Researcher: A helical arginine, ringed by light-chain residues, marks this site on a histidine kinase from unclassified Caldilineaceae. The binder is an antibody Fv.

The target, possibly just one domain, is: MDRDQLIARKERVQREILLLQRQISSANMNPAGNSAKRQKKQIRGLEAKLERLMAEEGDLRIQIDKAPVEED

The starting binder is: VH: QVKLVESGGGVVQPGRSLRLSCEASGFDFSFFKMHWVRQAPGKGLEWVAVIYGYANLTYYADSVKGRFTISRDNSKNTVFMQMDSLRAEDTAVYYCHRPYDDLFDDFAYWGQGTLVTVSS VL: DIQMTQSPSTLSASVGDRVTITCRASQFIYDDLAWYQQKPGKAPKLLIYKASNLESGVPSRFSGSGSETHFTLTISSLQPDDVATYYCQEYLSYPFTFGQGTKVEIK

Folding the sequences together gives this model.
């Protein structure tokens, strides 16, 4: 896998992280009027996925740093 | 084409150690997280551990934390699991596993499994 | 940790029957759910990923549905080759967890 493909994968993961952060913000405001129990269950799920995606992004950052660059 | 081949299983007494190996081929190994999943005889599947490609990130099931260590050697396309302080409840077939990755639409694969028996 | 509850534990049906297996998660896992088939003495095989997507090479009689916490695997017309144990698995967060399994038999 070349460096440009790794960068594209990282950008996809970053976009998913941004979307999750927006969903967590919305769930905290509770616009649908969910019960406290349902709201907590929803936020726990979003936060759990966010933690996993942050690990994915960190691994891709290291892979990009190790990918071949033109040197010549 | 993709192959995962586990080895290192055997019969050991409680308190002893084993080291499992899984040799991978047919894909760019260093880009993929690798997992161990186990199945006790006649029981269901239990996820055990994961290791990330280059980040050296690892996660474990609570039942094995502090006793099992997952590691990898990307130059040999091999993932390992060092199993210390083995208990009877660790008796299982251990599968090397590359799960489906929904972010990248990557296919899932399993090895054939290697049996670990912990008994006196 | 997320708990995955499968039902039924055992299911007997005739060839040609429609079979439904259910799986419930203890918290929202959205669509981060897979279904596996396992035959005796063999490694599991992926059937469904992302709750509803059929893996390549899996017969079209298999389908998955559901989201959030409630999921189903359906076999539209049970065949002898489908005798196996089926597992759901969440892959939202570590530790990943499996349902306890559903053994499907033919009468």
């Amino acid at each position: 896998m070349d460096r440009d493909q790794l960068i594209a994968r990282k950008e996809r993961v970053q976009r998913e992280i941004l979307l999750l952060q927006r969903q967590i913000s919305s769930a905290n405001m509770n616009p649908a009027g969910n019960s406290a129990k349902r709201q907590k269950k929803q936020i726990r799920g979003l936060e759990a996925k966010l933690e996993r995606l942050m690990a994915e992004e960190g691994d891709l950052r290291i892979q990009i740093d190790k990918a071949p660059v033109e040197e010549d | 084409q993709v192959k995962l081949v586990e080895s290192g299983g055997g019969v050991v007494q409680p308190g002893r150690s084993l080291r499992l190996s899984c040799e991978a081929s047919g894909f760019d190994f260093s880009f993929f997280k690798m997992h161990w999943v186990r199945q006790a005889p006649g029981k269901g599947l239990e996820w055990v551990a994961v290791i990330y490609g280059y980040a050296n990130l690892t996660y474990y099931a609570d039942s094995v934390k502090g006793r099992f260590t997952i590691s990898r050697d990307n130059s040999k396309n091999t993932v390992f699991m060092q199993m210390d302080s083995l208990r009877a409840e660790d008796t299982a077939v251990y599968y090397c596993h590359r799960p489906y990755d929904d972010l990248f639409d990557d296919f899932a694969y399993w090895g054939q499994g290697t049996l670990v028996t912990v008994s006196s | 940790d997320i708990q995955m509850t499968q039902s039924p534990s055992t299911l007997s049906a005739s060839v040609g029957d429609r079979v439904t297996i259910t799986c419930r998660a203890s918290q929202f896992i959205y669509d981060d759910l897979a279904w596996y088939q396992q035959k005796p003495g063999k490694a599991p095989k992926l059937l469904i990923y992302k709750a509803s997507n059929l893996e390549s090479g899996v017969p079209s009689r298999f389908s998955g549905s559901g989201s959030e916490t409630h999921f189903t695997l359906t076999i539209s017309s049970l065949q002898p080759d489908d005798v196996a144990t089926y597992y759901c698995q969440e892959y939202l967060s570590y530790p990943f967890t499996f349902g306890q399994g559903t053994k499907v038999e033919i009468k």

Modeller: That is Arg52. All structures and binding changes here are predictions, not measurements. H: and L: mark the binder's heavy and light chains, target residues have no prefix, and numbering runs sequentially along each chain.

Researcher: Give a verdict on H:Gly53 to Lys with L:Tyr94 to Glu: tighter, looser or the same?

Modeller: Predicted far looser. H:Gly53 in CDR-H2 grazes Asp59, and L:Tyr94 in CDR-L3 lies against Arg52. The new charges look complementary, but the mutant has no reliable placement. Crowding or the lost ring could be responsible.

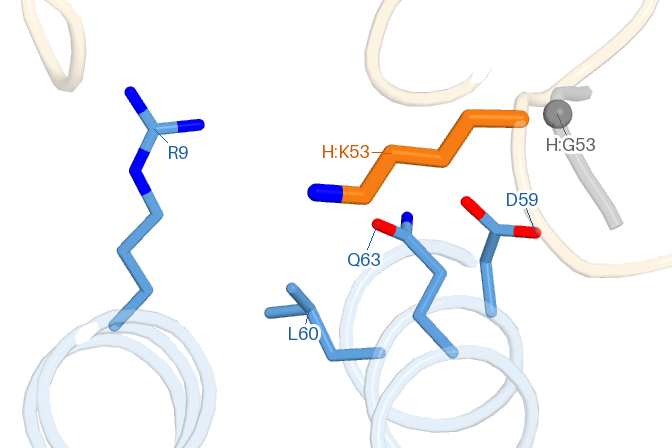
H:Gly53 to Lys, overlaid on the earlier pose near Asp59 and Gln63, with the old side chain gray, the new orange and target residues blue. Here and below, any dashes link polar atoms that lie close in one sampled model; a bond that most other predictions lack is treated as absent in the text.

Researcher: How do you rate H:Leu103 to Pro?

Modeller: Harmful to binding, most likely. This CDR-H3 residue hydrogen-bonds to Arg12 through its backbone. Proline restricts the backbone and has no amide hydrogen, which may explain why the mutant's pose is uncertain.

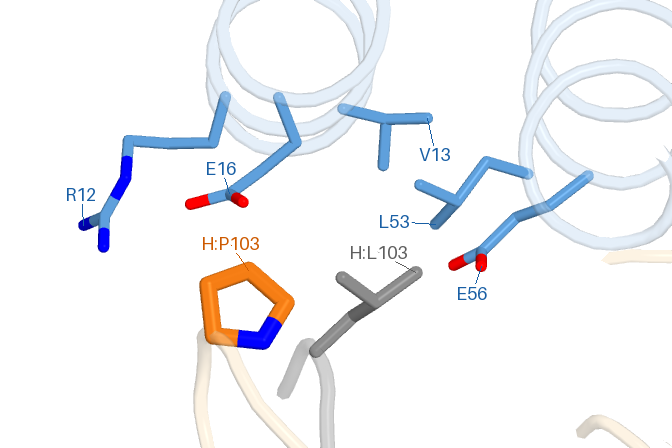
H:Leu103 to Pro near Arg12, Val13 and Glu16.

Researcher: Would you expect H:Tyr100 to Lys to loosen the hold?

Modeller: Yes, it is predicted to loosen, with no dependable pose. H:Tyr100 has no lasting target contact, so contacts don't explain this. Its ring may support CDR-H3.

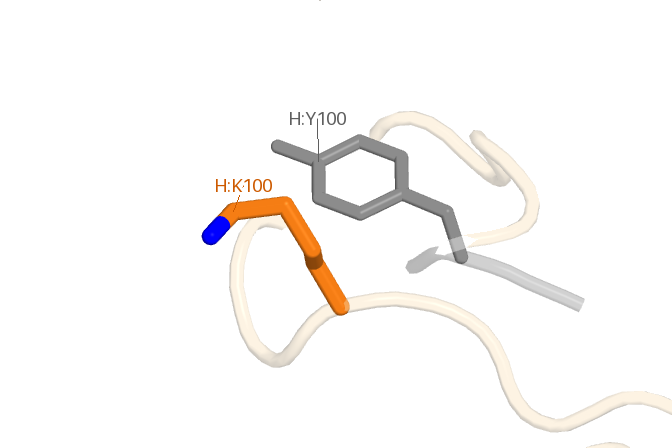
H:Tyr100 to Lys, with no target residue close enough to draw.

Researcher: Where does H:Phe104 to Leu land relative to the running best?

Modeller: Below it, as modelled. The CDR-H3 phenylalanine rests against Arg9, whereas the mutant cannot be placed with confidence. Leucine keeps the hydrophobicity but lacks the flat face that suits an arginine.

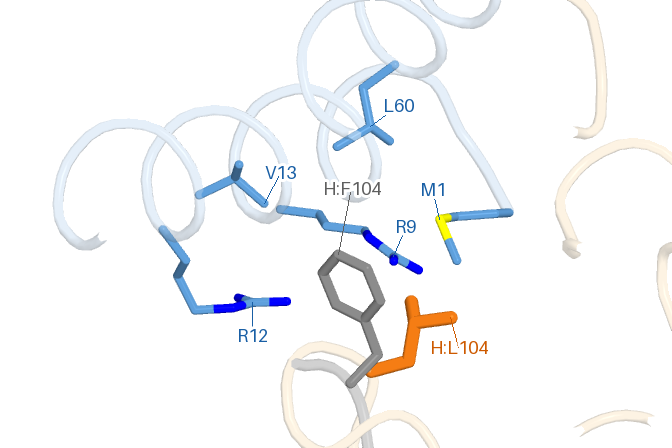
H:Phe104 to Leu near Arg9, Arg12 and Val13.

Researcher: What happens to binding with H:Tyr59 to Leu plus L:Tyr91 to Leu?

Modeller: It is predicted to fall sharply, and the pose becomes unreliable. H:Tyr59 only brushes Ala55, while L:Tyr91 hydrogen-bonds to Arg52 through its backbone. Leucine could make that bond too, so a ring may be shaping one of the loops, but the pair can't tell us which.

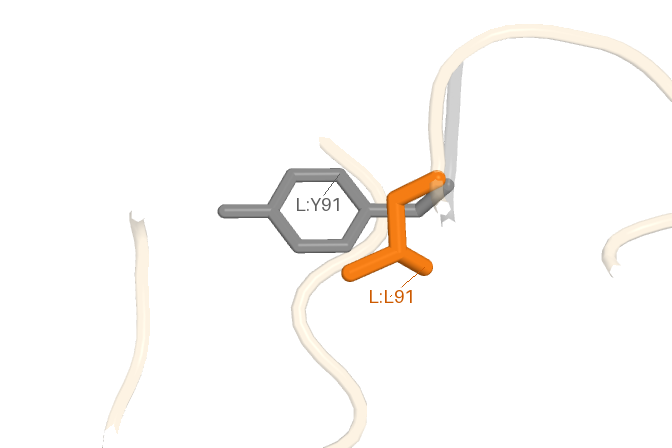
L:Tyr91 to Leu, overlaid on the earlier pose, with no target residue close enough to draw.

Researcher: Would H:Phe104 to Thr compromise the hold?

Modeller: Yes, that is the prediction. Again the ring against Arg9 goes and no convincing pose emerges. Both leucine and the small, polar threonine fall short, suggesting that this spot wants a broad aromatic surface.

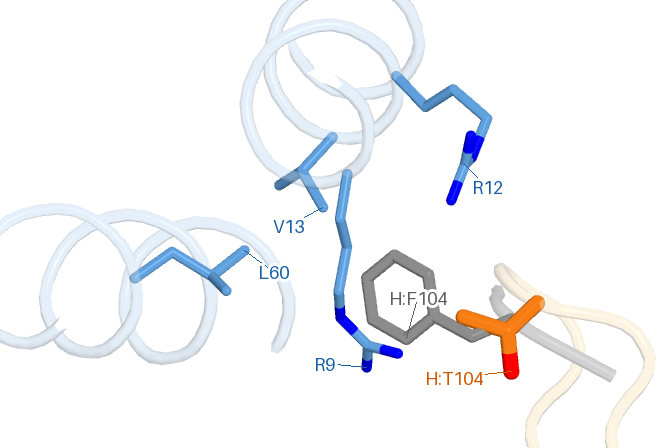
H:Phe104 to Thr near Arg9, Arg12 and Val13.

Researcher: What is the verdict on H:Ala55 to Ser?

Modeller: Predicted tighter, so it becomes the running best. The CDR-H2 alanine touches Asp59 and hydrogen-bonds to it through the backbone. Serine keeps that and adds a side-chain hydrogen bond, plausibly because a hydroxyl reaches the carboxylate with little extra bulk. H:Phe104 also gains contact with Arg12.

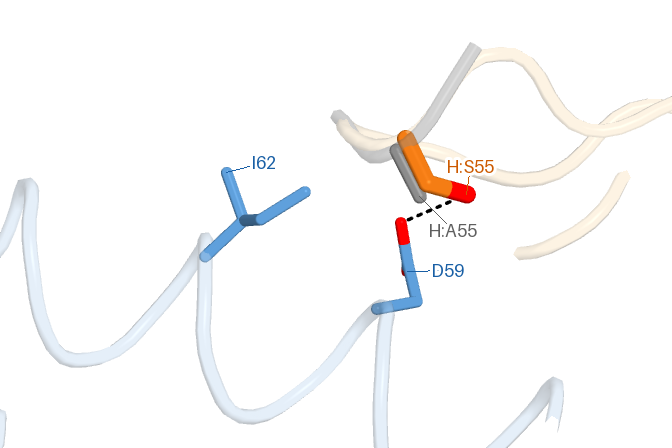
H:Ala55 to Ser beside Asp59 and Ile62.

Researcher: Rate H:Ser30 to Gly together with H:Tyr54 to Asp.

Modeller: Neutral for binding, most likely, and neither is kept. In CDR-H1, H:Ser30 has no regular partner, and glycine just skims Gln63. H:Tyr54 covers Ile62, Gln63 and Lys66 and bonds to Asp59 through its backbone, whereas aspartate retains only the Lys66 contact. H:Leu103 also loses its bond to Arg12. The contacts don't explain why these losses cost so little.

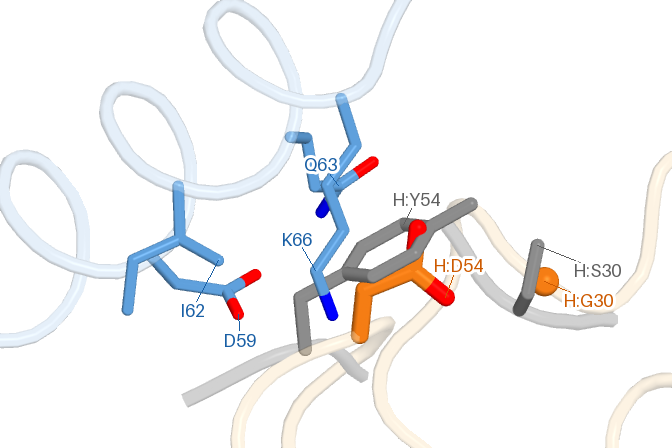
H:Tyr54 to Asp and H:Ser30 to Gly, with Asp59, Ile62, Gln63 and Lys66.

Researcher: Would you expect H:Asp28 to Met with L:Tyr94 to Pro to weaken binding?

Modeller: Yes, greatly, in the prediction, which finds no trustworthy pose. The substitutions remove H:Asp28's hydrogen bond to the Met1 backbone and L:Tyr94's ring beside Arg52. Both mutants lacking that tyrosine fare badly, but each carries another change.

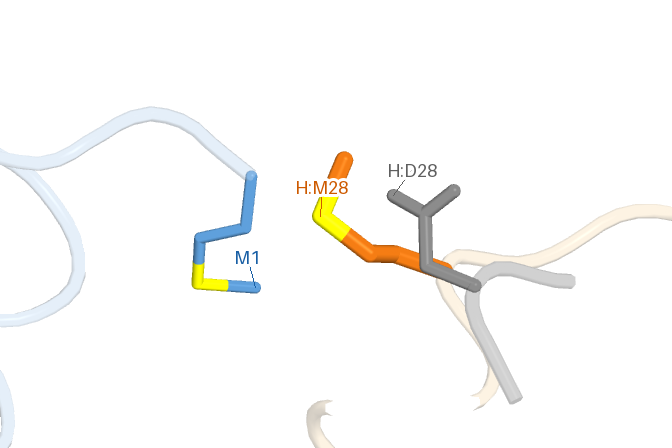
H:Asp28 to Met beside Met1.

Researcher: Where does H:Tyr54 to Asp land on its own?

Modeller: Below the running best, as computed. Aspartate keeps the backbone bond to Asp59 and forms a salt bridge with Lys66, but gives up the packing along Ile62 and Gln63. H:Phe104 also leaves Arg12, and H:Lys33 nears the like-charged Arg52. The ring seems worth more than the ion pair, and H:Gly30 may have offset its loss earlier.

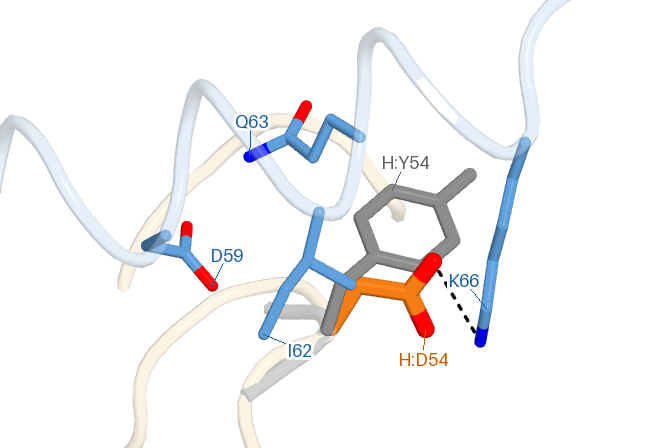
H:Tyr54 to Asp near Asp59, Ile62, Gln63 and Lys66.

Researcher: What happens to binding with L:Phe28 to Met?

Modeller: It likely stays put, and the running best stands. The CDR-L1 ring leans on Lys41 and Gln42, while methionine finds no stable contact. The salt bridge from framework L:Glu68 to Arg38 goes too, so this edge apparently contributes little.

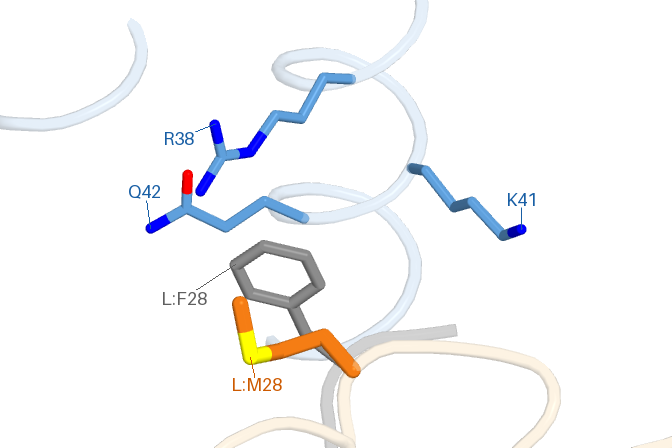
L:Phe28 to Met near Arg38, Lys41 and Gln42.

Researcher: Would H:Ser30 to Gly with H:Tyr100 to Phe compromise the hold?

Modeller: Unlikely; it is predicted to tighten, and both are carried forward. Neither position touches the target consistently, before or after. However, H:Phe31 gains a backbone hydrogen bond to Gln63, while L:Glu68 loses its bridge to Arg38. Glycine may let its neighbour settle, and phenylalanine keeps the ring that lysine lacked, though this mutant cannot divide the credit.

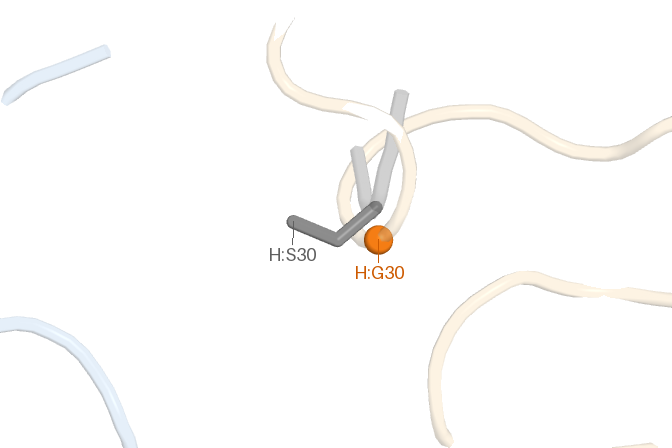
H:Ser30 to Gly, with no target residue close enough to draw.

Researcher: Is H:Asp101 to Asn tighter, looser or the same?

Modeller: Far looser, by prediction. This CDR-H3 aspartate sits near Glu56, so removing its charge might seem helpful. Yet asparagine hardly meets Glu56, and the binder shifts. H:Lys33 loses its packing against Glu56, H:Tyr52 its hydrogen bond there, and H:Leu103 its contact with Arg12. The charge may organise the binder's own loops.

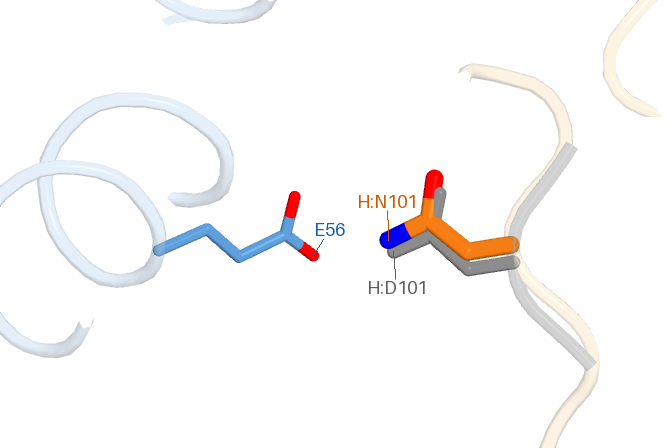
H:Asp101 to Asn beside Glu56.

Researcher: How do you rate H:Tyr52 to His?

Modeller: Harmful to binding, most likely. The CDR-H2 tyrosine spans Ala55, Glu56 and Asp59 and hydrogen-bonds to Glu56. Histidine, presumably too short, reaches only Ala55. The packing of H:Lys33 against Glu56 and of H:Leu103 against Arg12 also disappears.

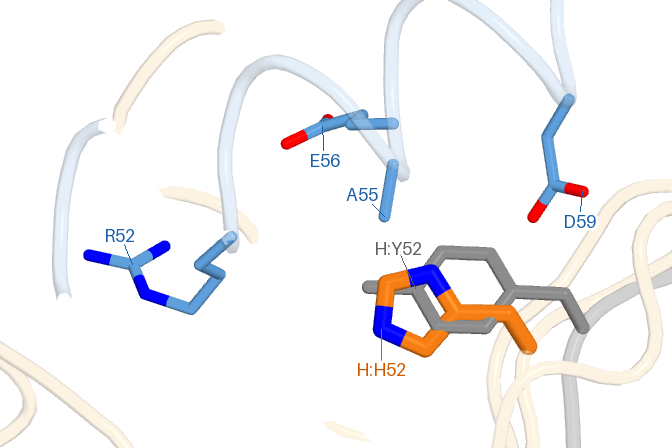
H:Tyr52 to His near Ala55, Glu56 and Asp59.

Researcher: Would you expect H:Tyr59 to Asn to loosen the hold?

Modeller: No, the predicted hold is about the same, and it isn't kept. The tyrosine's faint contacts with Glu51 and Ala55 vanish. H:Leu103 gains Val13, while Glu56 loses its packing with H:Lys33 and its bond to H:Tyr52. This ring looks dispensable, which casts suspicion on L:Tyr91 in the earlier double leucine mutant.

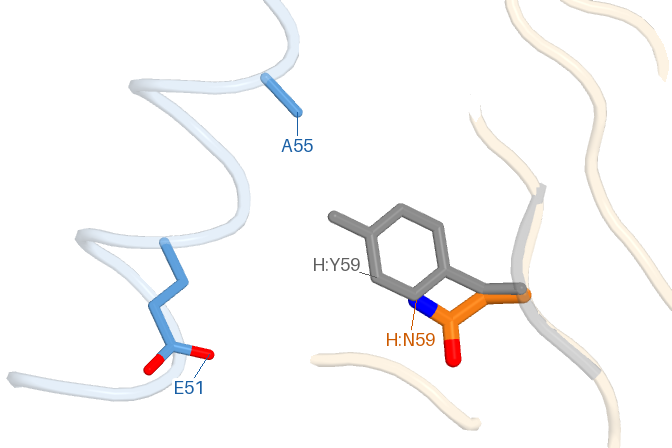
H:Tyr59 to Asn near Glu51 and Ala55.

Researcher: Where does H:Leu103 to Phe with L:Leu92 to Asn land?

Modeller: Below the running best in predicted binding. Phenylalanine keeps leucine's contacts with Arg12 and Glu16, adding Val13 and a backbone bond to Arg12, and H:Phe32 reaches Met1. But H:Phe104 loses Arg12 and Val13, and H:Gly53 its backbone bond to Asp59. In CDR-L3, asparagine keeps the Lys49 contact and backbone bond to Arg52 but drops Gly45. The new ring may displace its neighbour, though either substitution could be responsible.

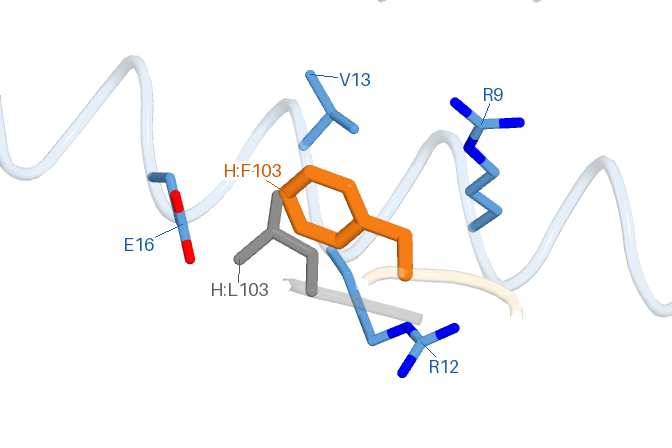
H:Leu103 to Phe near Arg9, Arg12, Val13 and Glu16.

Researcher: What happens to binding with H:Lys33 to Asn?

Modeller: It is predicted to drop steeply. The CDR-H1 lysine lies against Glu56 and forms a salt bridge with it. Asparagine offers only a hydrogen bond, and H:Phe31 loses its bond to Gln63. A long, positive side chain probably suits this acidic patch, especially with H:Asp101 also near Glu56.

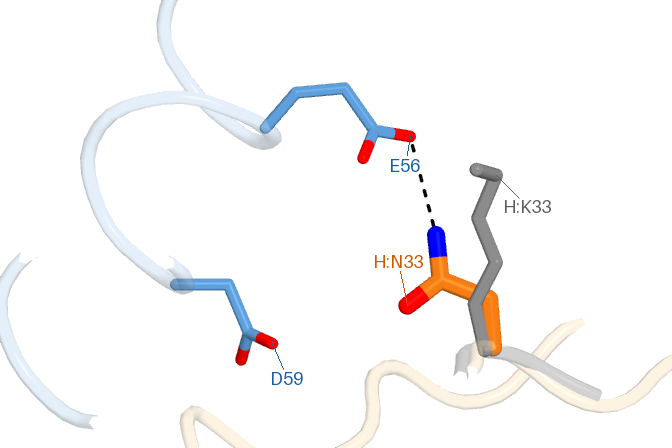
H:Lys33 to Asn near Glu56 and Asp59.

Researcher: Which design comes out best overall?

Modeller: The one combining H:Ser30 to Gly, H:Ala55 to Ser and H:Tyr100 to Phe. It is predicted to bind far better than the start, with moderate confidence in the interface.

Its sequence is: VH: QVKLVESGGGVVQPGRSLRLSCEASGFDFGFFKMHWVRQAPGKGLEWVAVIYGYSNLTYYADSVKGRFTISRDNSKNTVFMQMDSLRAEDTAVYYCHRPFDDLFDDFAYWGQGTLVTVSS VL: DIQMTQSPSTLSASVGDRVTITCRASQFIYDDLAWYQQKPGKAPKLLIYKASNLESGVPSRFSGSGSETHFTLTISSLQPDDVATYYCQEYLSYPFTFGQGTKVEIK

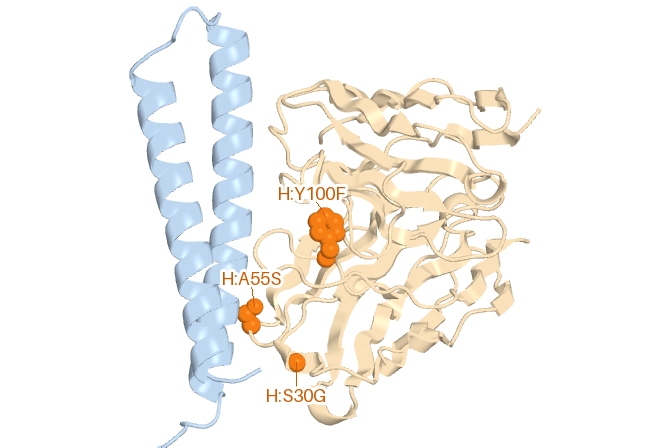
The final complex, with the target pale blue, the binder pale orange and side chains that differ from the start as orange spheres.

Researcher: What does this target want from a binder?

Modeller: At Glu56 and Asp59, the predictions favor the positive charge of H:Lys33, the reach of H:Tyr52 and the small hydroxyl of H:Ser55. They favor aromatic rings at H:Tyr54, along Ile62 to Lys66, and at H:Phe104, against Arg9, Arg12 and Val13. Behind these contacts, they favor keeping H:Asp101 and pairing H:Gly30 with H:Phe100.

Around Arg52, they support retaining L:Tyr91, L:Leu92 and L:Tyr94, though these change only in paired substitutions. L:Phe28 and H:Tyr59 look more tolerant. The predictions argue against proline in place of H:Leu103, lysine in place of H:Phe100, trading a well-packed ring for a salt bridge, and removing a charge just because it looks repulsive.